The target was a cystatin domain-containing protein from Strongylidae.

Target sequence: MVFLHFLVVLFAAAQGASGSDSIEATVISNQAYDPSMNDNHLQVFKNLLNDYIKTKKMSFKKNQVQEKVINVGGKFSLFYTLTNFDCNGFIDFAREGKSNARFVKTIKVKCGGKPETTIN

Starting nanobody, numbered sequentially along the chain: QVQLQESGGGLVQAGGSLRLSCAASGGISSIYLMAWFRQAPGKAREFAAGIIVKYNFTDYEDSVKGRFTISRDNAKNTMYLQMNSLKPEDTAVYYCAAQLRKRGFFNTGEELFHYWGKGTQVTVSS

Co-folded model of the target and the binder:
């Protein structure tokens, strides 16, 4: 039955979303959101993140990661979208990164169908 | 090698202000992060404020935010800590410390700082 195939596909999609597709991460800093300083903050954070990634022998392809400066409660913040990356692996990476970066107050990670993880 | 020397400590009434200085000399071109640590009597030494030299990027321990301001004079190779609205719990020996070469994020682990000043006493009386 064609309708039965649609129900199976919807169920599989919900199950598949839990482990494989995309990650949204919000990095909330302790720095004020300030258009005159945002570009400097962004460049510093990029440099520090690239160095951290190198120490972990990880690699991200440029087309796997999108990055946007956002304002969260008056704080300079970064929004990341990652594709084709392991969720639990990313959460572990984020927890360790936060522990090495006093200027990061909170990281919120949403993977596919999983509940959002908040790292304080 | 890097040499660090603090000055500006002393006795001050609660609510008062002090400015600490840390003069750096020697191989200072390799300094990545400079910081003030403090050690209160009977307590572990703790991070208070830090600055990434190249970017003038600053961060503070929560207990001093809004009261302390770290800054740097590149011409004099001197880091400052302006301490306002001082409280008795700010009483401590204050240390200037330097971290060479980038070794990750803004990591303030004490073991990552290879150069230390001798410390300067700050005493805040009630």
């Amino acid at each position: 039955m064609v309708f039965l195939h649609f129900l199976v596909v919807l169920f599989a999609a919900a199950q598949g979303a839990s482990g494989s597709d995309s990650i949204e991460a919000t990095v909330i800093s302790n720095q004020a959101y300030d258009p005159s300083m945002n570009d400097n903050h962004l460049q510093v954070f990029k440099n520090l993140l690239n160095d951290y990634i190198k120490t972990k022998k990880m690699s991200f392809k440029k087309n796997q990661v999108q990055e946007k400066v956002i304002n969260v409660g008056g704080k300079f913040s970064l929004f990341y979208t990652l594709t084709n990356f392991d969720c639990n692996g990313f959460i572990d990476f984020a927890r360790e990164g936060k522990s090495n970066a006093r200027f990061v107050k909170t990281i919120k990670v949403k993977c596919g169908g999983k509940p959002e993880t908040t790292i304080n | 090698q890097v040499q660090l020397q603090e000055s500006g400590g002393g006795l001050v009434q609660a609510g008062g202000s002090l400015r600490l200085s840390c003069a750096a000399s020697g191989g200072i071109s390799s300094i990545y992060l400079m910081a003030w640590f403090r050690q209160a009597p009977g307590k572990a030494r703790e991070f208070a404020a830090g600055i990434i030299v190249k970017y003038n990027f600053t961060d503070y321990e929560d207990s001093v935010k809004g009261r302390f301001t770290i800054s740097r004079d590149n011409a004099k190779n001197t880091m400052y800590l302006q301490m306002n609205s001082l409280k008795p719990e700010d009483t401590a020996v204050y240390y200037c410390a330097a971290q060479l070469r980038k070794r990750g994020f803004f990591n303030t682990g004490e073991e990552l700082f290879h150069y230390w000043g001798k410390g300067t006493q700050v005493t805040v009386s009630s």

All structures and binding outcomes described here were predicted in silico rather than measured.

## Mutant 1

The binder received Y to Q at position 55 and D to T at position 59 in CDR2, and N to D at position 107 in CDR3. Y55 had touched target V44, D59 target N30, R102 and F103, and N107 target N100. Together, the edits were a predicted loss for binding, and the starting design remained the current lead. No reliable pose emerged, but removing an acid beside the target's basic R102 may have contributed.

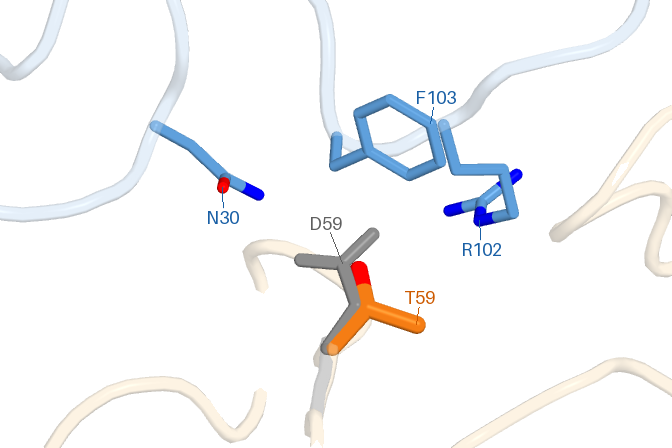
D to T at position 59, overlaid on the earlier pose, with the old side chain gray, the new one orange, and target N30, R102 and F103 blue. Each close-up shows one of several predicted models, with close polar atoms joined by dashes; the description keeps to bonds found in a majority of the models.

## Mutant 2

CDR3 received K to P at position 102 and F to I at position 105. K102 had formed a salt bridge with target D51, while F105 had lain in a largely hydrophobic patch including target L48, Y52 and F103. Computationally, this binder bound far more favorably than the current lead and replaced it. P102 rested against target D51 and T55, and I105 met target F45 and L48 and made a backbone hydrogen bond with G97. Proline may have stiffened the loop while a smaller hydrophobe fitted more easily, although neither edit was tested alone.

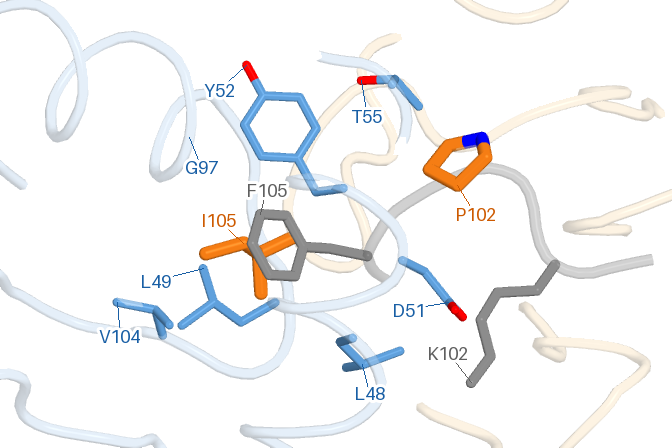
K to P at position 102 and F to I at position 105, with target L48, D51, T55 and G97.

## Mutant 3

The edits were F to R at position 106 and T to S at position 108, both in CDR3 residues that had leaned on target R102. This mutant was predicted to be a much worse binder than the current lead. It could not be placed with confidence, but repulsion between the new arginine and target R102 was a plausible cause.

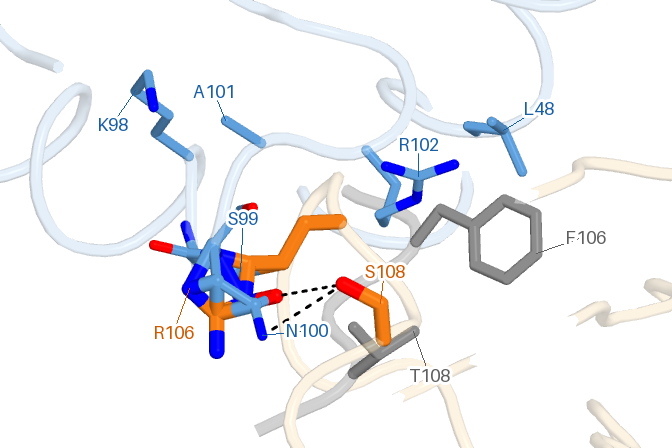
F to R at position 106 and T to S at position 108, with target N100 and R102.

## Mutant 4

Here N to T at position 107 accompanied T to S at position 108. N107 had contacted target N100 and the S99 backbone, and T108 target N100 and R102. The pair was binding-neutral in the prediction and was not kept. T107 lost the hydrogen bond to target S99, S108 preserved its contacts, and binder E111 gained a possibly compensating bond to target N100.

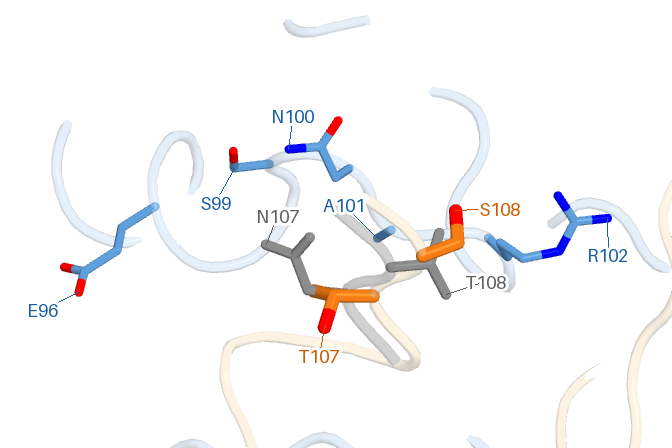
N to T at position 107 and T to S at position 108, with target S99, N100 and R102.

## Mutant 5

Further along CDR3 came G to E at position 109 and H to D at position 114. G109 had grazed target N100, and H114 had made no lasting contact. In the computation, this binder bound more favorably than the current lead, and both edits were carried forward. Neither acid engaged the target, but binder F57 gained target Q31 and F45, and binder I105 gained target Y52, suggesting an indirect effect on how the loops sat.

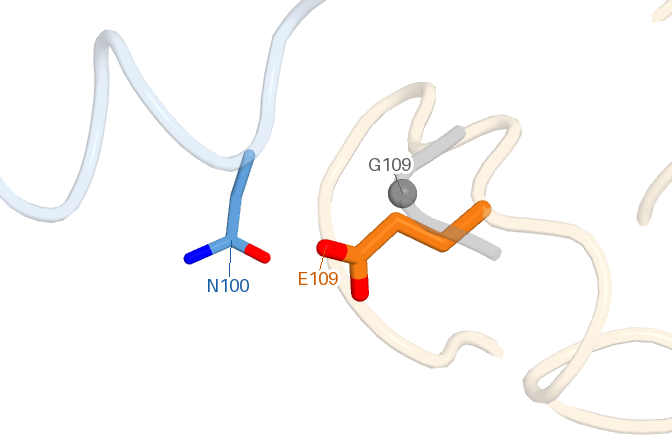
G to E at position 109, with target N100.

## Mutant 6

K to N at position 54 in CDR2 was paired with P to Q at position 102. K54 had formed a salt bridge with target D51, and P102 had brushed target T55. The mutant was modelled as a worse binder than the current lead. Q102 reached target D51 and T55, while N54 held no stable contact. The lost charge pair, a looser loop, or both may have been responsible.

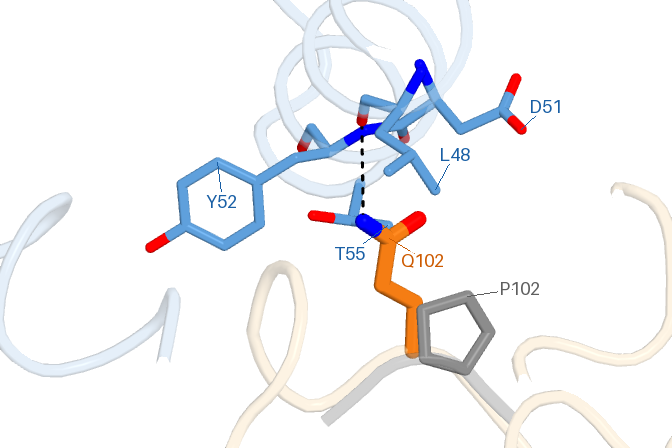
P to Q at position 102, with target D51 and T55.

## Mutant 7

This mutant combined I to L at position 105 with E to N at position 110. I105 had nestled among target L48, Y52, A101 and F103, whereas E110 had no regular partner. The combination was a large predicted loss for binding. L105 kept those contacts and added target F45 and L49, so its packing did not explain the decline.

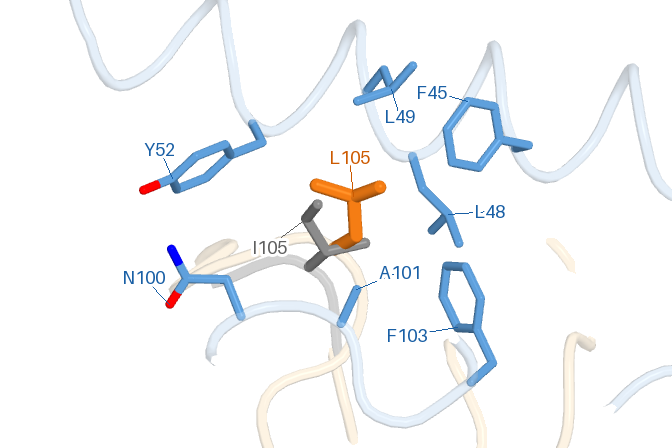
I to L at position 105, with target F45, L48, L49 and Y52.

## Mutant 8

I to L at position 105 recurred in the same hydrophobic patch, now with E to P at position 111, another CDR3 site lacking steady contact. Computationally, the binder bound less favorably than the current lead. L105 again added target F45 and L49, while binder F57 lost target Q31 and F45. Like mutant 7, it had given up a CDR3 acid, so leucine could not be singled out.

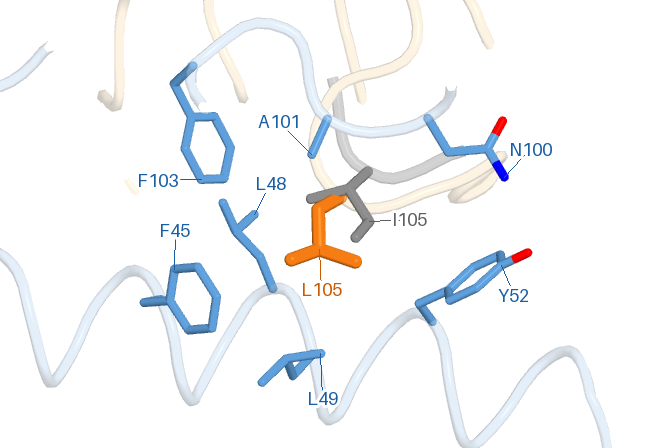
I to L at position 105, with target F45, L49, A101 and F103.

## Mutant 9

The edits were Y to M at position 32 in CDR1 and R to K at position 103 in CDR3. The old residues had only skimmed target L48 and N100, respectively. The mutant was predicted to be a far worse binder than the current lead. No dependable pose was obtained, and such light contacts left the size of the loss unexplained.

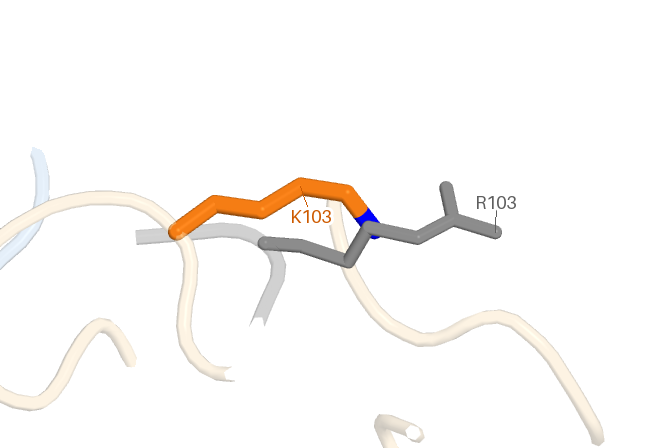
R to K at position 103, with no target residue near enough to draw.

## Mutant 10

Y to R at position 55 came with F to H at position 106. Y55 had lain along target N47 and L48 and hydrogen-bonded to D51. F106 had touched target F103 and paired its backbone with target N100 and R102. These edits were a large computed loss for binding. The pose was uncertain, but more polar side chains probably suited these packing sites poorly.

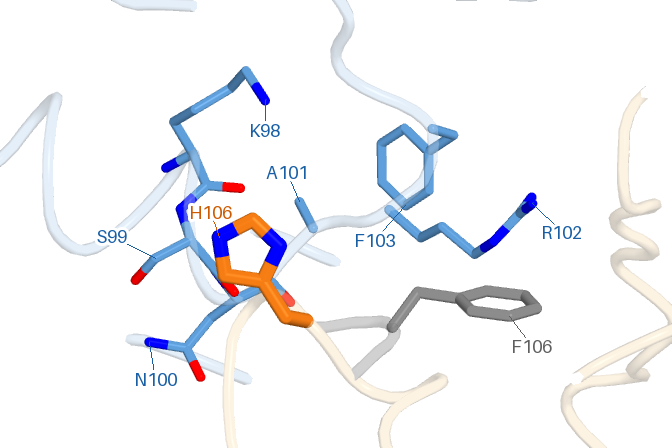
F to H at position 106, overlaid on the earlier pose, with target N100, R102 and F103.

## Mutant 11

CDR2 received Y to T at position 55 and F to Y at position 57. Y55 had covered target N47, L48 and D51, and F57 target Q31, V44, F45 and F103. As modelled, the binder bound far less favorably than the current lead. T55 lost contact, and Y57 touched only target V44 and L48. Threonine was probably too short to reach the helix, and the added hydroxyl at 57 may have fitted its nonpolar surroundings badly.

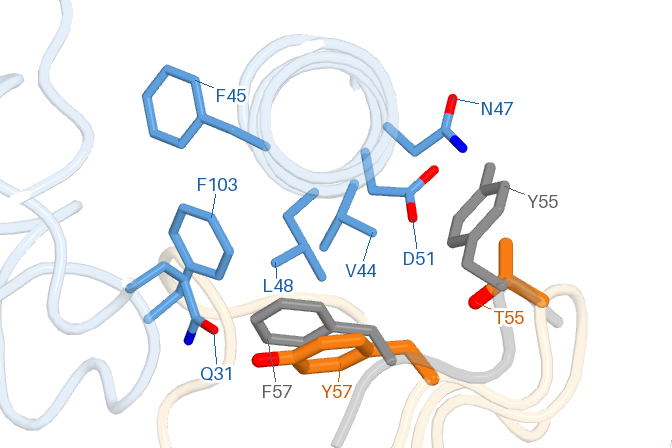
Y to T at position 55 and F to Y at position 57, with target V44, F45, L48 and D51.

## Mutant 12

L to Y at position 33 in CDR1 was joined by F to L at position 106. L33 had no persistent target contact, while F106 had engaged target N100, R102 and F103. The mutant was expected to be a much worse binder than the current lead. L106 retained only the backbone bond to target R102, suggesting that the ring had helped seat this segment, although Y33 could also have disturbed the loops.

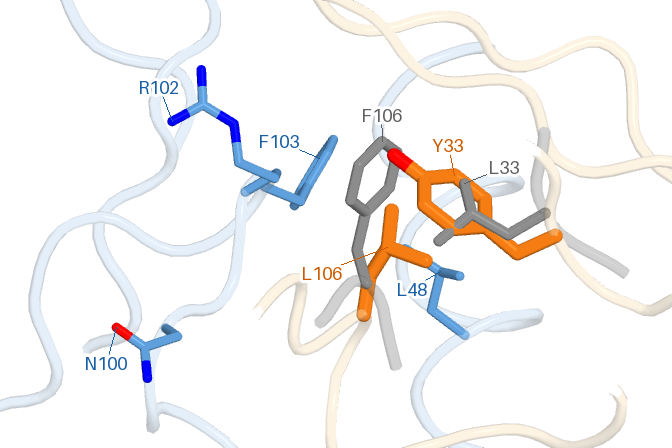
L to Y at position 33 and F to L at position 106, with target N100, R102 and F103.

## Mutant 13

The edits were F to D at position 57 and I to E at position 105. F57 had contacted target V44 and F45, I105 target L48 and Y52, and both target F103. The pair was a large predicted loss for binding. No convincing pose resulted, consistent with the cost of burying carboxylates against a hydrophobic surface.

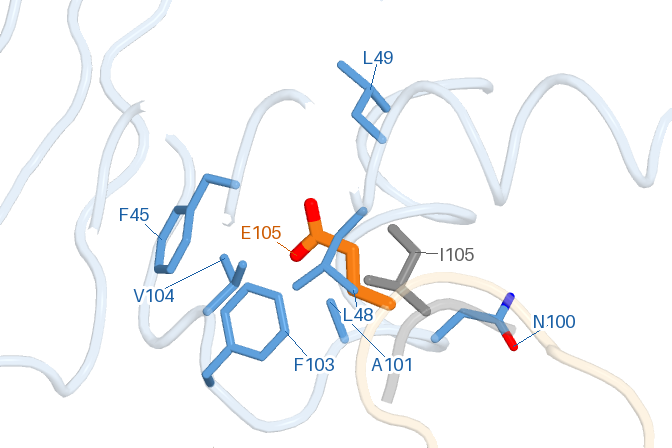
I to E at position 105, overlaid on the earlier pose, with target F45, L48 and F103.

## Mutant 14

P to I at position 102 was combined with N to S at position 107. P102 had just reached target T55, and N107 had hydrogen-bonded to target N100. Computationally, this binder compared unfavorably with the current lead. I102 spread over target D51, Y52 and T55, but S107 lost the hydrogen bond. The extra packing perhaps failed to offset that loss or the absence of proline's constraint.

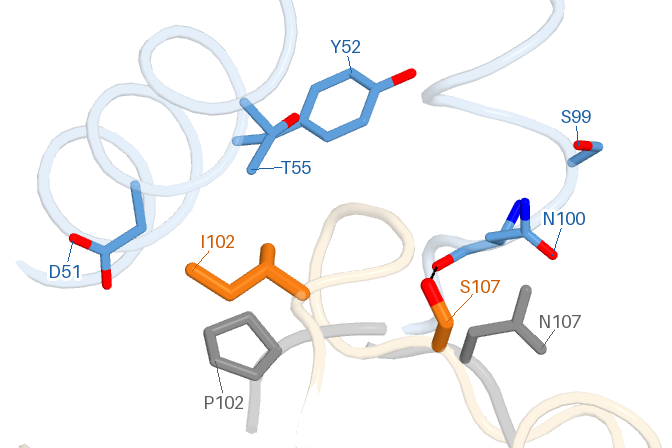
P to I at position 102 and N to S at position 107, with target D51, Y52, T55 and N100.

## Mutant 15

CDR3 received Q to R at position 99, R to G at position 101 and I to L at position 105. Only I105 had made steady contacts, including target L48, Y52 and F103. The mutant was predicted to be a better binder than the current lead and succeeded it. L105 occupied the same patch, R99 and G101 stayed unengaged, and binder Y32 regained a hydrogen bond to target D51. Since leucine had also appeared in two poorer mutants, its new companions may have helped by reshaping the loop.

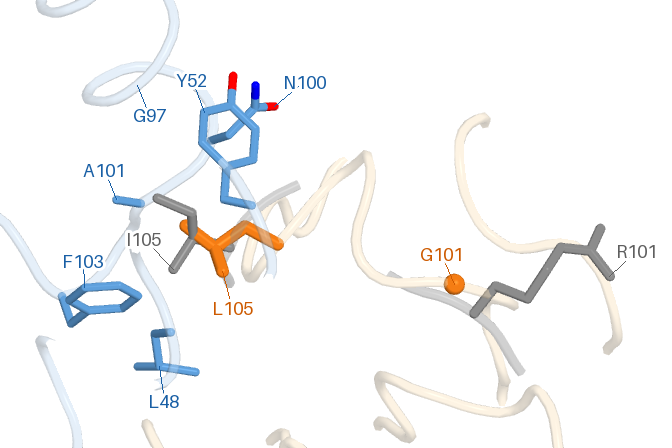
R to G at position 101 and I to L at position 105, with target L48, Y52 and F103.

## Mutant 16

The edits were R to H at position 103, L to K at position 105 and T to D at position 108. L105 had filled the hydrophobic patch, while R103 had lightly touched target Y52, T55 and N100, and T108 target R102. The set was a large modelled loss for binding. Its placement was unreliable, but a lysine among nonpolar target residues was a likely contributor.

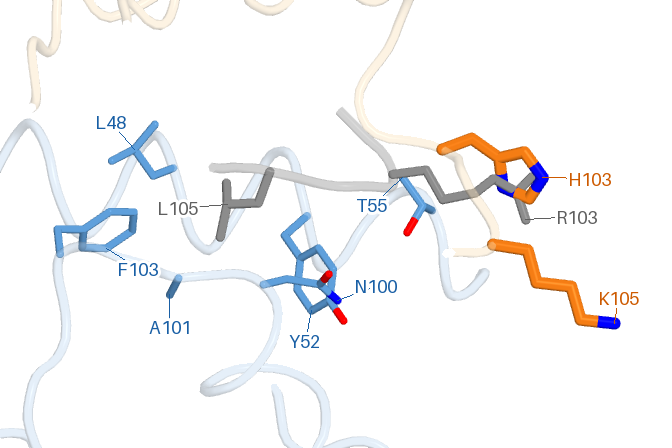
R to H at position 103 and L to K at position 105, overlaid on the earlier pose, with target L48, Y52 and F103.

## Mutant 17

F to L at position 57 accompanied N to T at position 107. F57 had rested on target V44, F45, L48 and F103, and N107 had hydrogen-bonded to target S99 and N100. In the prediction, this binder bound far less favorably than the current lead. L57 lost target F45 and F103, and T107 lost target N100. Threonine had been tolerated in mutant 4, which pointed tentatively to the missing ring.

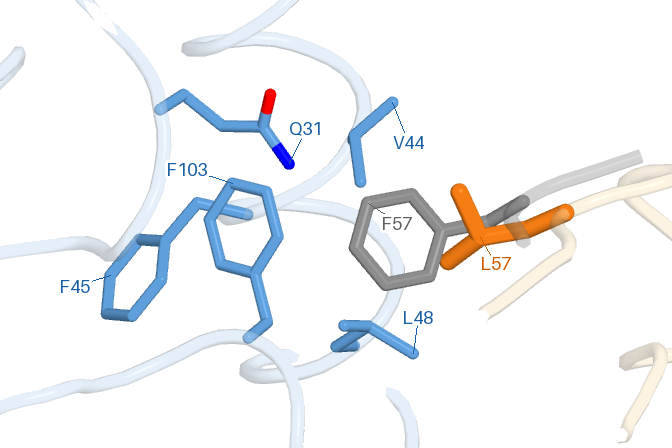
F to L at position 57, with target V44, F45, L48 and F103.

## The resulting design

Mutant 15 was the best design overall, with far better predicted binding than the start. It carried R99, G101, P102, L105, E109 and D114, all in CDR3.

Final sequence: QVQLQESGGGLVQAGGSLRLSCAASGGISSIYLMAWFRQAPGKAREFAAGIIVKYNFTDYEDSVKGRFTISRDNAKNTMYLQMNSLKPEDTAVYYCAARLGPRGLFNTEEELFDYWGKGTQVTVSS

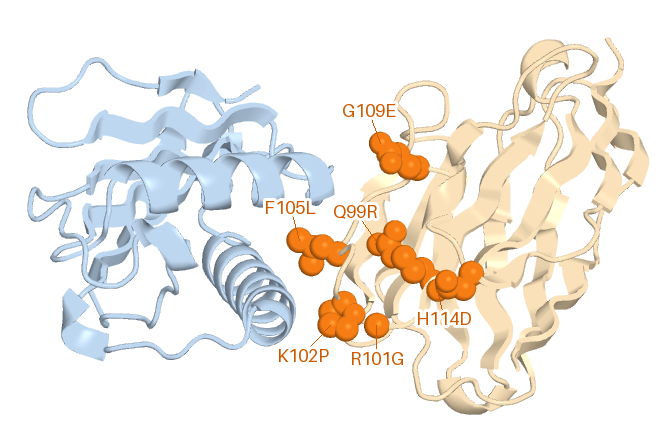
The final complex, with the target pale blue, the binder pale orange, and side chains differing from the start as orange spheres.

The predictions favored a binder that covered the hydrophobic surface between the target's V44 to Y52 helical stretch and its loop residue F103. On the binder, this meant phenylalanine at 57 and 106 and leucine or isoleucine at 105, depending on the surrounding loop, with proline at 102. Around this core, binder Y32, K54 and Y55 bonded to target D51, binder D59 and E61 paired with target R102, and a small polar residue at 107 met target N100.

Because edits always came in groups, these preferences remained inferences, and CDR3 positions outside the interface also appeared to matter. The predictions disfavored designs that put charge at 57 or 105, replaced the aromatic residues at 55, 57 or 106, or removed binder K54 or D59 from the polar rim.